Scientist: Which surface of MepB, a protein from Bacillota, does this nanobody cover?

Colleague: A patch of strands and loops, with aromatic side chains bordered by acidic ones. All structures and binding effects here are computed estimates, untested by experiment.

Scientist: The target sequence is MDDKNFIRYIGDYRVHDSSIETILQNEDIIQVYLISNENEKIIVTFIDVKSMKSNRPEGMILYSISEMKEQPPFRKFIFVNWDEDNDASLEIIAKDCIFNN

The starting nanobody is QVQLVESGGGSVQAGGSLRLSCVASGDVDSILILGWFRQAPGKEREGVAALDVVFRKTYYADSVKGRFTVSLDNAKNTVYLQMNSLKPEDTALYYCAASTAPYPPSIRPERYGYWGQGTQVTVSA

The predicted pose of the binder on its target:
């Protein structure tokens, strides 16, 4: 991951140390269900999804959701794995993301 | 660009303490992770401690846990390494390192793109 491409962390403090519970996709909308370290449910909804690349993402413990540089109007979101020795991964390219409870 | 300058090294007897400082300058707002590494003569560079600037998480090598503490003063752009109960085995050149990539704190030197020149710590029996 190129550090010059990092834009910002997505979401609030609850994303840090959360885990991916499930991922639901309906056409160009993806909903990622997270469970915080205090068992709070967090839903991140991606709108106008261009692509999703994943490798065994459910159960992954997140360090962050990081936005990386991407060609407008799209935005690139990396779900960063805490465990640098684990190859679980999730990357979403979409026009927007929204946090719901 | 990030510049890192270490200070505070020196000679102490075993059981003593030292505090290392690392002052960051340049594009300091881009720094996400700060780490301390060391290299003894004839050995590979090894990670000692790391600190996440944003989430304030800290990580230590097993060999220094309970003896060393990393901390950050954001107002001074300075990271510290408090070294207590020093042993001759802690003798090394100590480096400050910084990462601007959004990875977890790590003791892997390849995760860090910016390095200081090092400060020598010598612990005598």
């Amino acid at each position: 991951m190129d550090d010059k491409n990092f834009i910002r962390y997505i979401g609030d403090y609850r994303v840090h140390d959360s885990s991916i519970e499930t991922i639901l996709q309906n056409e160009d909308i993806i909903q990622v269900y997270l469970i915080s370290n205090e068992n709070e449910k967090i839903i991140v909804t991606f709108i106008d999804v261009k692509s999703m690349k994943s490798n065994r993402p459910e159960g992954m413990i997140l360090y962050s959701i990081s936005e990386m540089k991407e060609q407008p109007p799209f935005r690139k979101f990396i779900f960063v794995n805490w465990d640098e020795d684990n190859d679980a991964s999730l990357e979403i390219i979409a026009k927007d993301c929204i946090f719901n409870n | 660009q990030v510049q890192l300058v270490e200070s505070g090294g020196g000679s102490v007897q075993a059981g003593g303490s030292l505090r290392l400082s690392c002052v960051a300058s340049g594009d300091v707002d881009s720094i996400l992770i700060l780490g301390w590494f060391r290299q003894a003569p004839g050995k590979e560079r090894e990670g000692v401690a790391a600190l996440d600037v944003v989430f304030r998480k800290t990580y230590y090598a097993d060999s220094v846990k309970g003896r060393f503490t990393v901390s950050l003063d954001n107002a001074k752009n300075t990271v510290y390494l408090q070294m207590n109960s020093l042993k001759p085995e802690d003798t090394a050149l100590y480096y400050c390192a910084a990462s601007t990539a959004p990875y977890p704190p790590s003791i892997r030197p390849e995760r860090y793109g910016y390095w200081g020149q090092g400060t020598q710590v010598t612990v005598s029996a």

Numbering runs sequentially along each chain. The first mutant combines Tyr103→Arg and Arg108→Lys in the binder's CDR3. Tyr103 rests on the target's Met1, while Arg108 forms salt bridges with its Glu84 and Asp85. What is the net effect on binding?

Colleague: A predicted gain, so both replacements enter the running best. Arg103 only grazes Met1, Tyr63 and Glu84, and Lys108 has no stable partner, though the binder's Pro102 and Pro104 gain contacts. That hardly explains the gain, and neither replacement can be credited alone.

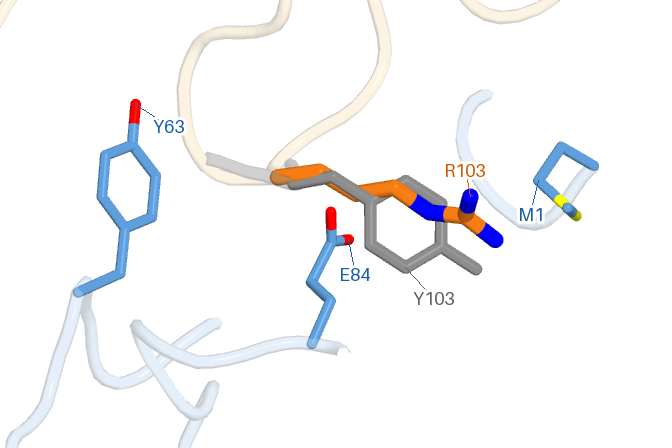
Tyr103→Arg near the target's Met1, Tyr63 and Glu84, with the old side chain gray, the new one orange and target residues blue. In every panel, a dashed line is a polar contact in that particular model; some don't hold up in repeat predictions, and the text doesn't count them.

Scientist: The binder's Pro102 lies against the target's Asp3, Phe6 and Tyr9. Is Pro102→Val enhancing, neutral or detrimental?

Colleague: Strongly detrimental, by prediction. No reliable binding arrangement emerges. Valine is similar in size, but probably cannot replace the ring that restrains proline's backbone.

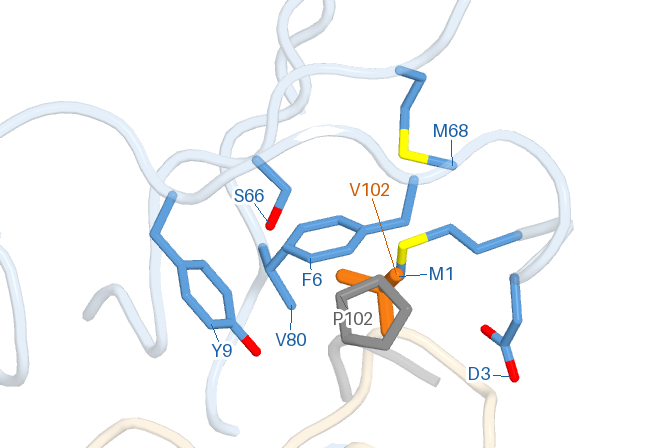
Pro102→Val among target residues including Asp3, Phe6 and Tyr9.

Scientist: What does Pro102→Ile, at that same spot, do to the interaction?

Colleague: It is predicted to loosen it greatly, again with no dependable placement. Extra hydrophobic bulk apparently does not compensate for the ring.

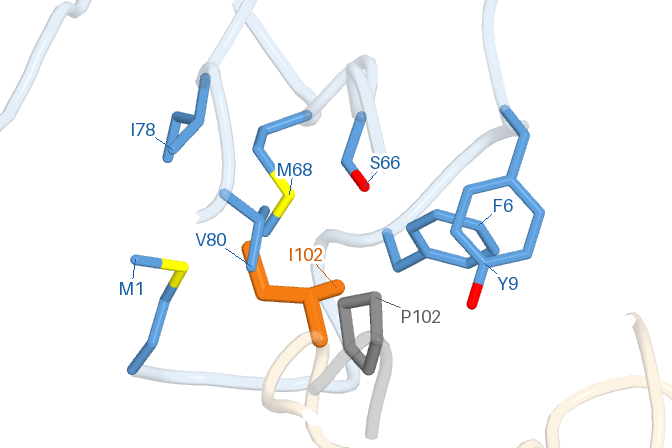
Pro102→Ile near the target's Phe6, Tyr9 and Met68.

Scientist: In CDR2, Phe55 sits against the target's Tyr9, His16, Tyr63 and Ser64. What is the net effect of Phe55→Arg?

Colleague: A large predicted loss. Arg55 keeps His16 and hydrogen-bonds to Tyr63's backbone, but gives up Tyr9 and Ser64. A flexible, charged chain probably fits this aromatic corner poorly.

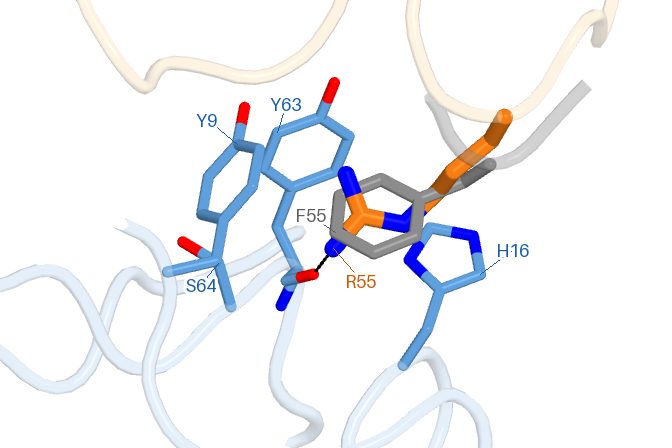
Phe55→Arg with the target's Tyr9, His16, Tyr63 and Ser64.

Scientist: The binder's Val54 touches the target's Tyr9, and Arg103 still only brushes the surface. How would you classify Val54→Ile with Arg103→Met?

Colleague: Detrimental in the prediction. Ile54 keeps Tyr9, and Met103 skims Tyr63 and Val80. The binder shifts, and its Lys57 loses a salt bridge to the target's Asp17. Either replacement could be responsible.

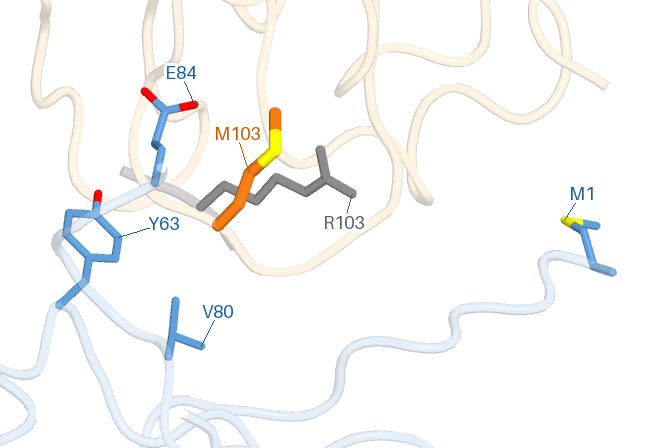
Arg103→Met near the target's Met1, Tyr63, Val80 and Glu84.

Scientist: Ala101 just reaches the target's Asp3, beside Pro102 on Asp3, Phe6 and Tyr9. What do Ala101→Pro and Pro102→Gly together do to the interaction?

Colleague: They are expected to weaken it severely, and no trustworthy complex emerges. Moving the proline back one position apparently fails to preserve the loop's shape.

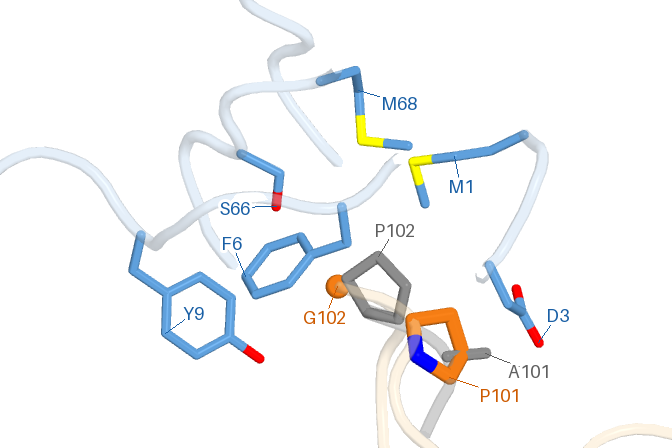
Ala101→Pro and Pro102→Gly near the target's Asp3, Phe6 and Tyr9.

Scientist: The binder's Pro104 nestles against the target's Tyr63, Trp82 and Glu84. Does Pro104→Asn bring a net gain or loss?

Colleague: A large predicted loss, with the binder's position uncertain. Proline rings stack well on aromatic faces, and a polar amide probably offers neither that fit nor the rigidity.

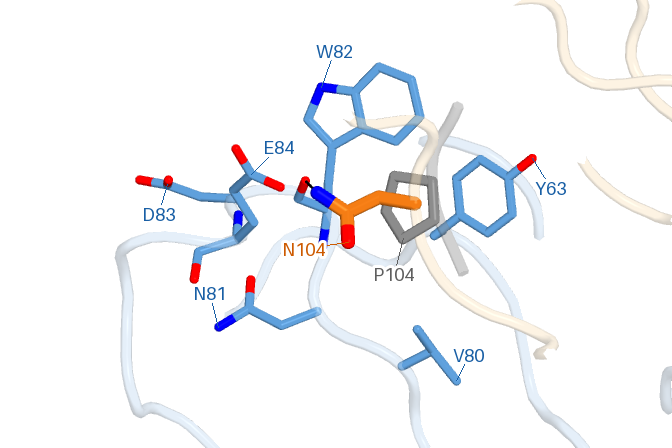
Pro104→Asn beside the target's Tyr63, Trp82 and Glu84.

Scientist: Lys57 in CDR2 hydrogen-bonds to the target's His16, leans on His16 and Trp82, and pairs with Asp17. How does Lys57→Arg rate?

Colleague: As enhancing, by prediction, and it joins the running best. Arg57 keeps all the same partners. Its flat guanidinium group may be better at engaging a carboxylate while lying against rings.

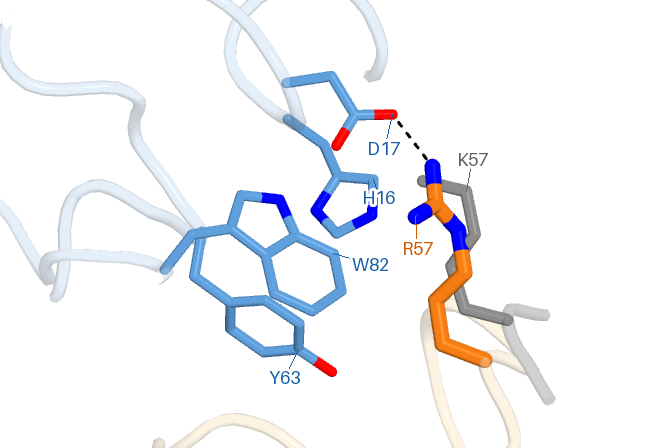
Lys57→Arg with the target's His16, Asp17, Tyr63 and Trp82.

Scientist: The binder's Pro105 touches the target's Tyr63. What does Pro105→Tyr do to the interaction?

Colleague: It loosens the modelled interaction. Tyr105 lies against Trp82 instead, and the binder's Pro102 loses Ser66. The larger residue may disturb how the loop sits.

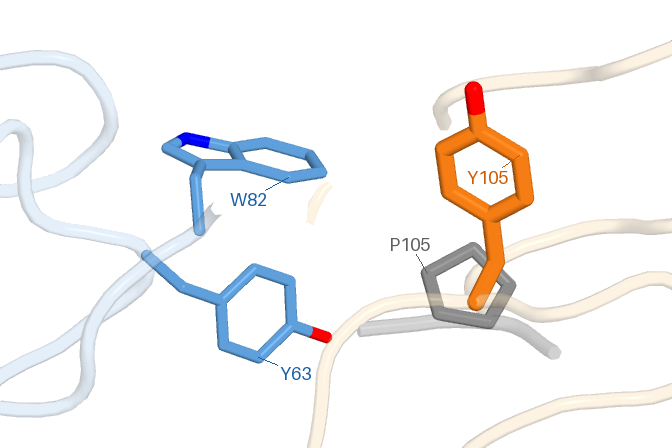
Pro105→Tyr beside the target's Tyr63 and Trp82.

Scientist: The binder's Asp52 hydrogen-bonds to the target's Tyr63, near Phe55 in its aromatic corner. What is the net effect of Asp52→Glu with Phe55→Met?

Colleague: A large computed loss. Glu52 hydrogen-bonds to both Tyr9 and Tyr63, but Met55 retains only Tyr9. The binder moves, and Arg57 loses Asp17 and Trp82. The extra hydrogen bond seems a poor trade for those contacts.

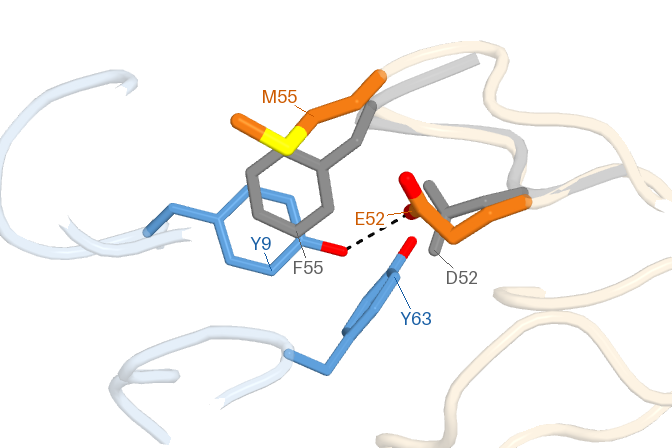
Asp52→Glu and Phe55→Met near the target's Tyr9 and Tyr63, with the old binder laid onto the new pose.

Scientist: In CDR1, neither Val28 nor Ile33 has a lasting target contact. Are Val28→Thr and Ile33→Lys together enhancing, neutral or detrimental?

Colleague: About neutral in the prediction, so neither is kept. Thr28 stays clear, and Lys33 hydrogen-bonds to the target's Tyr63. Losing the Phe55 contact with Ser64 and the Pro102 contact with Ser66 may offset that.

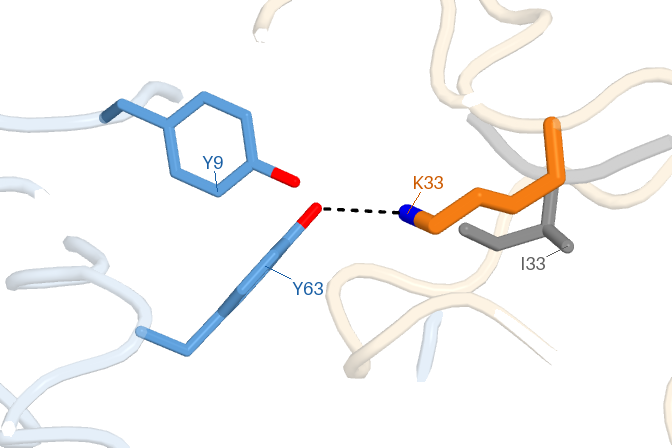
Ile33→Lys near the target's Tyr9 and Tyr63.

Scientist: Back to Phe55, against Tyr9, His16, Tyr63 and Ser64. What does Phe55→Leu do to the interaction?

Colleague: It is predicted to loosen it sharply. Leu55 holds Tyr9 and His16 but misses Tyr63 and Ser64. Hydrophobicity alone seems insufficient without the ring's breadth.

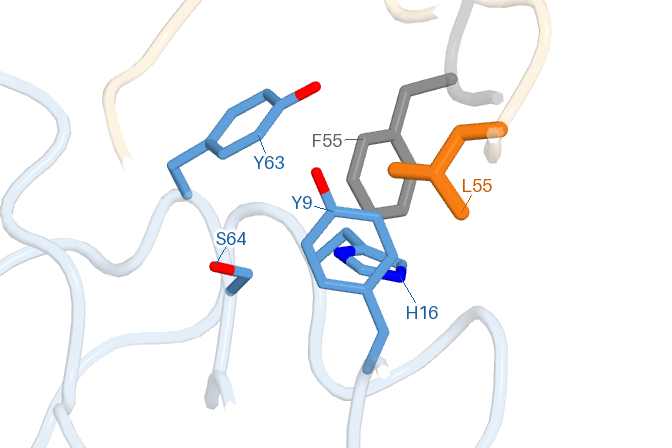
Phe55→Leu with the target's Tyr9, His16, Tyr63 and Ser64.

Scientist: And the net effect of Pro104→Lys, where the proline meets Tyr63, Trp82 and Glu84?

Colleague: A large predicted loss. Lys104 keeps those neighbours and adds a salt bridge to Glu84, but the binder shifts, separating Phe55 from His16 and Ser64, and Arg57 from Asp17. This proline may help seat the whole interface.

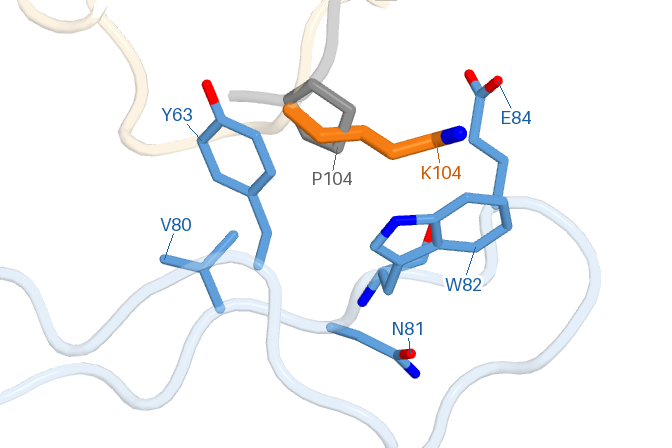
Pro104→Lys beside the target's Tyr63, Trp82 and Glu84.

Scientist: Val53 in CDR2 makes no consistent contact with the target. How would you classify Val53→Pro?

Colleague: Enhancing, according to the prediction, so it enters the running best. Pro53 has no regular contact either, while Pro102 trades the target's Tyr9 for Met68. The contacts offer little explanation, though proline may steady CDR2.

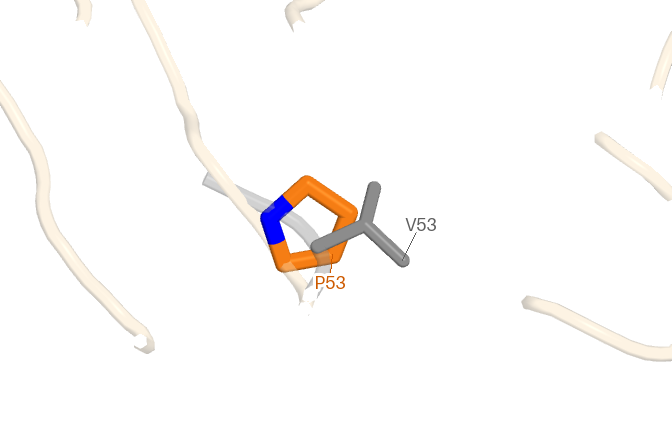
Val53→Pro, with no target residue close enough to be drawn.

Scientist: Pro102 now rests on the target's Phe6, Ser66 and Met68, while Arg103 touches Met1 and forms a salt bridge with Glu84. What do Pro102→Tyr and Arg103→Met do to the interaction?

Colleague: They greatly loosen it in the prediction. Tyr102 keeps the proline's partners and adds Ile78 and Val80, but Met103 only skims Tyr63 and Val80. Wider contact apparently cannot make up for losing the proline, the charge or both.

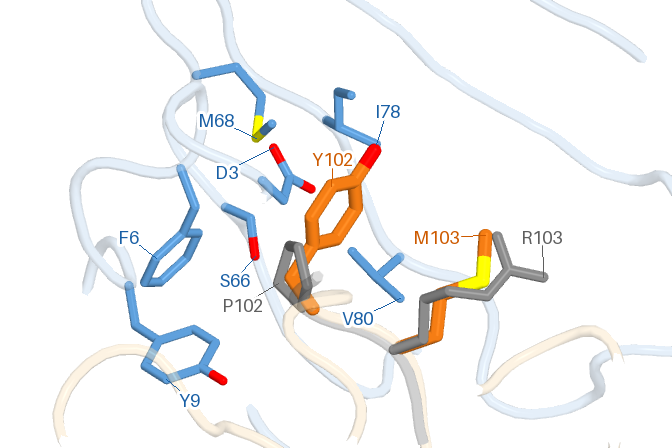
Pro102→Tyr and Arg103→Met near the target's Phe6, Ser66, Met68, Ile78 and Val80.

Scientist: The binder's Leu32 touches the target's Phe6, and Arg57 engages His16, Asp17 and Trp82. What is the net effect of Leu32→Ile with Arg57→Leu?

Colleague: A large expected loss. Ile32 keeps Phe6, but Leu57 retains only Trp82. The missing hydrogen bond and salt bridge are the likelier cause, though the pairing leaves that open.

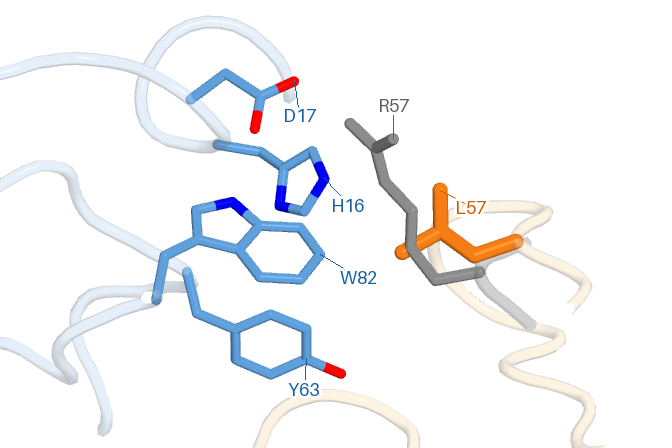
Arg57→Leu with the target's His16, Asp17, Tyr63 and Trp82.

Scientist: Phe55 still meets Tyr9, His16, Tyr63 and Ser64. Is Phe55→Tyr enhancing, neutral or detrimental?

Colleague: Detrimental by prediction, though less so than leucine or arginine. Tyr55 has the same partners, so contacts don't explain it. Its hydroxyl may be awkward to accommodate.

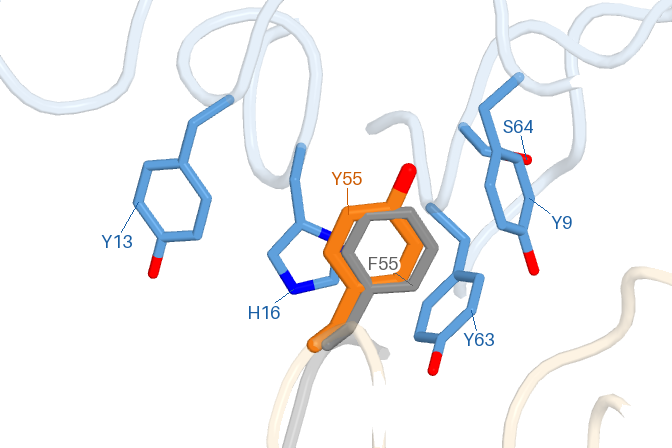
Phe55→Tyr among the target's Tyr9, Tyr13, His16, Tyr63 and Ser64.

Scientist: What does Pro102→Gly alone do to the interaction, given the proline's contacts with Phe6, Ser66 and Met68?

Colleague: It is predicted to weaken it greatly. Gly102 makes only glancing contacts, and the binder's Arg103 and Pro104 both lose Glu84. That suggests the proline also positions its neighbours.

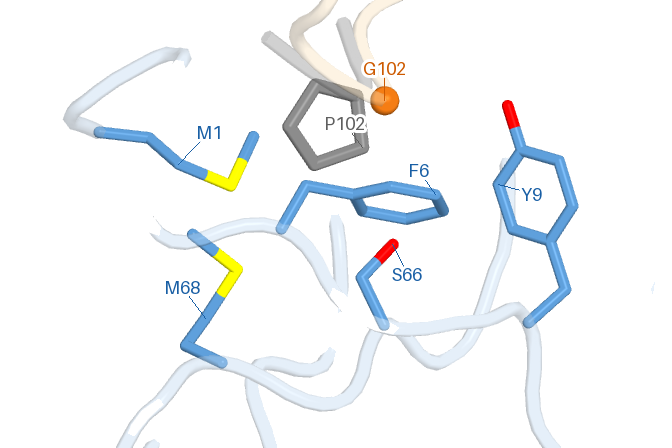
Pro102→Gly near the target's Phe6, Ser66 and Met68.

Scientist: Pro104 lies on the target's Tyr63, Trp82 and Glu84, and Pro105 on Tyr63. What is the net effect of Pro104→Phe with Pro105→Phe?

Colleague: A large predicted loss, with no credible docking arrangement. Two bulky rings probably cannot reproduce the compact shape of consecutive prolines.

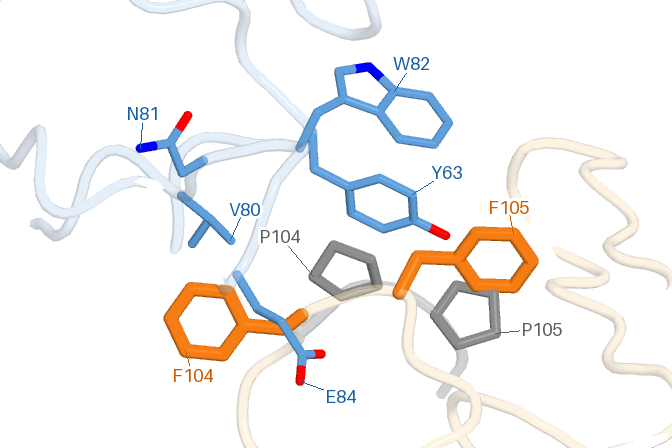
Pro104→Phe and Pro105→Phe near the target's Tyr63, Trp82 and Glu84.

Scientist: Which design comes out best overall?

Colleague: The one carrying Val53→Pro, Lys57→Arg, Tyr103→Arg and Arg108→Lys. It is predicted to bind far better than the start, with a confidently modelled interface.

Its sequence is QVQLVESGGGSVQAGGSLRLSCVASGDVDSILILGWFRQAPGKEREGVAALDPVFRRTYYADSVKGRFTVSLDNAKNTVYLQMNSLKPEDTALYYCAASTAPRPPSIKPERYGYWGQGTQVTVSA

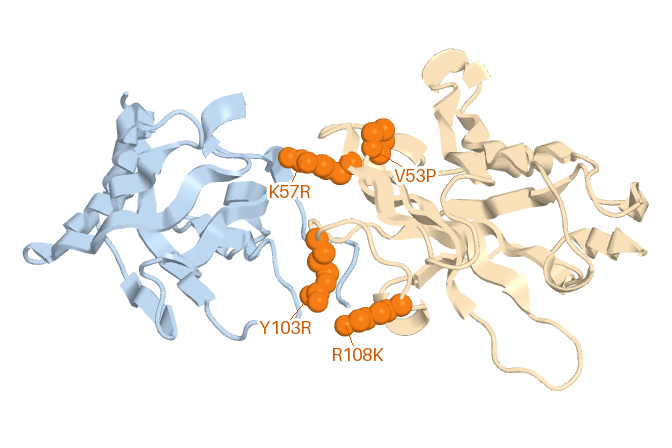
The whole final complex, with the target pale blue, the binder pale orange and side chains that differ from the start as orange spheres.

Scientist: So what does this target want from a binder?

Colleague: The predictions favor compact, rigid rings in CDR3: Pro102 against the target's Phe6, Ser66 and Met68, Pro104 against Tyr63 and Trp82, and Pro105 against Tyr63. In CDR2, they favor phenylalanine at 55 for the aromatic corner, arginine at 57 for His16, Asp17 and Trp82, and proline at 53 behind the interface.

Positive charge appears to suit the acidic edge, where the final binder's Arg103 and Arg111 pair with Glu84 and Lys108 with Asp85, although no mutant isolates those contributions.

They argue against replacing the CDR3 prolines, changing Phe55 even to tyrosine, and probably removing the charge at 57. Above all, they disfavor adding a hydrogen bond or salt bridge at the cost of the existing fit.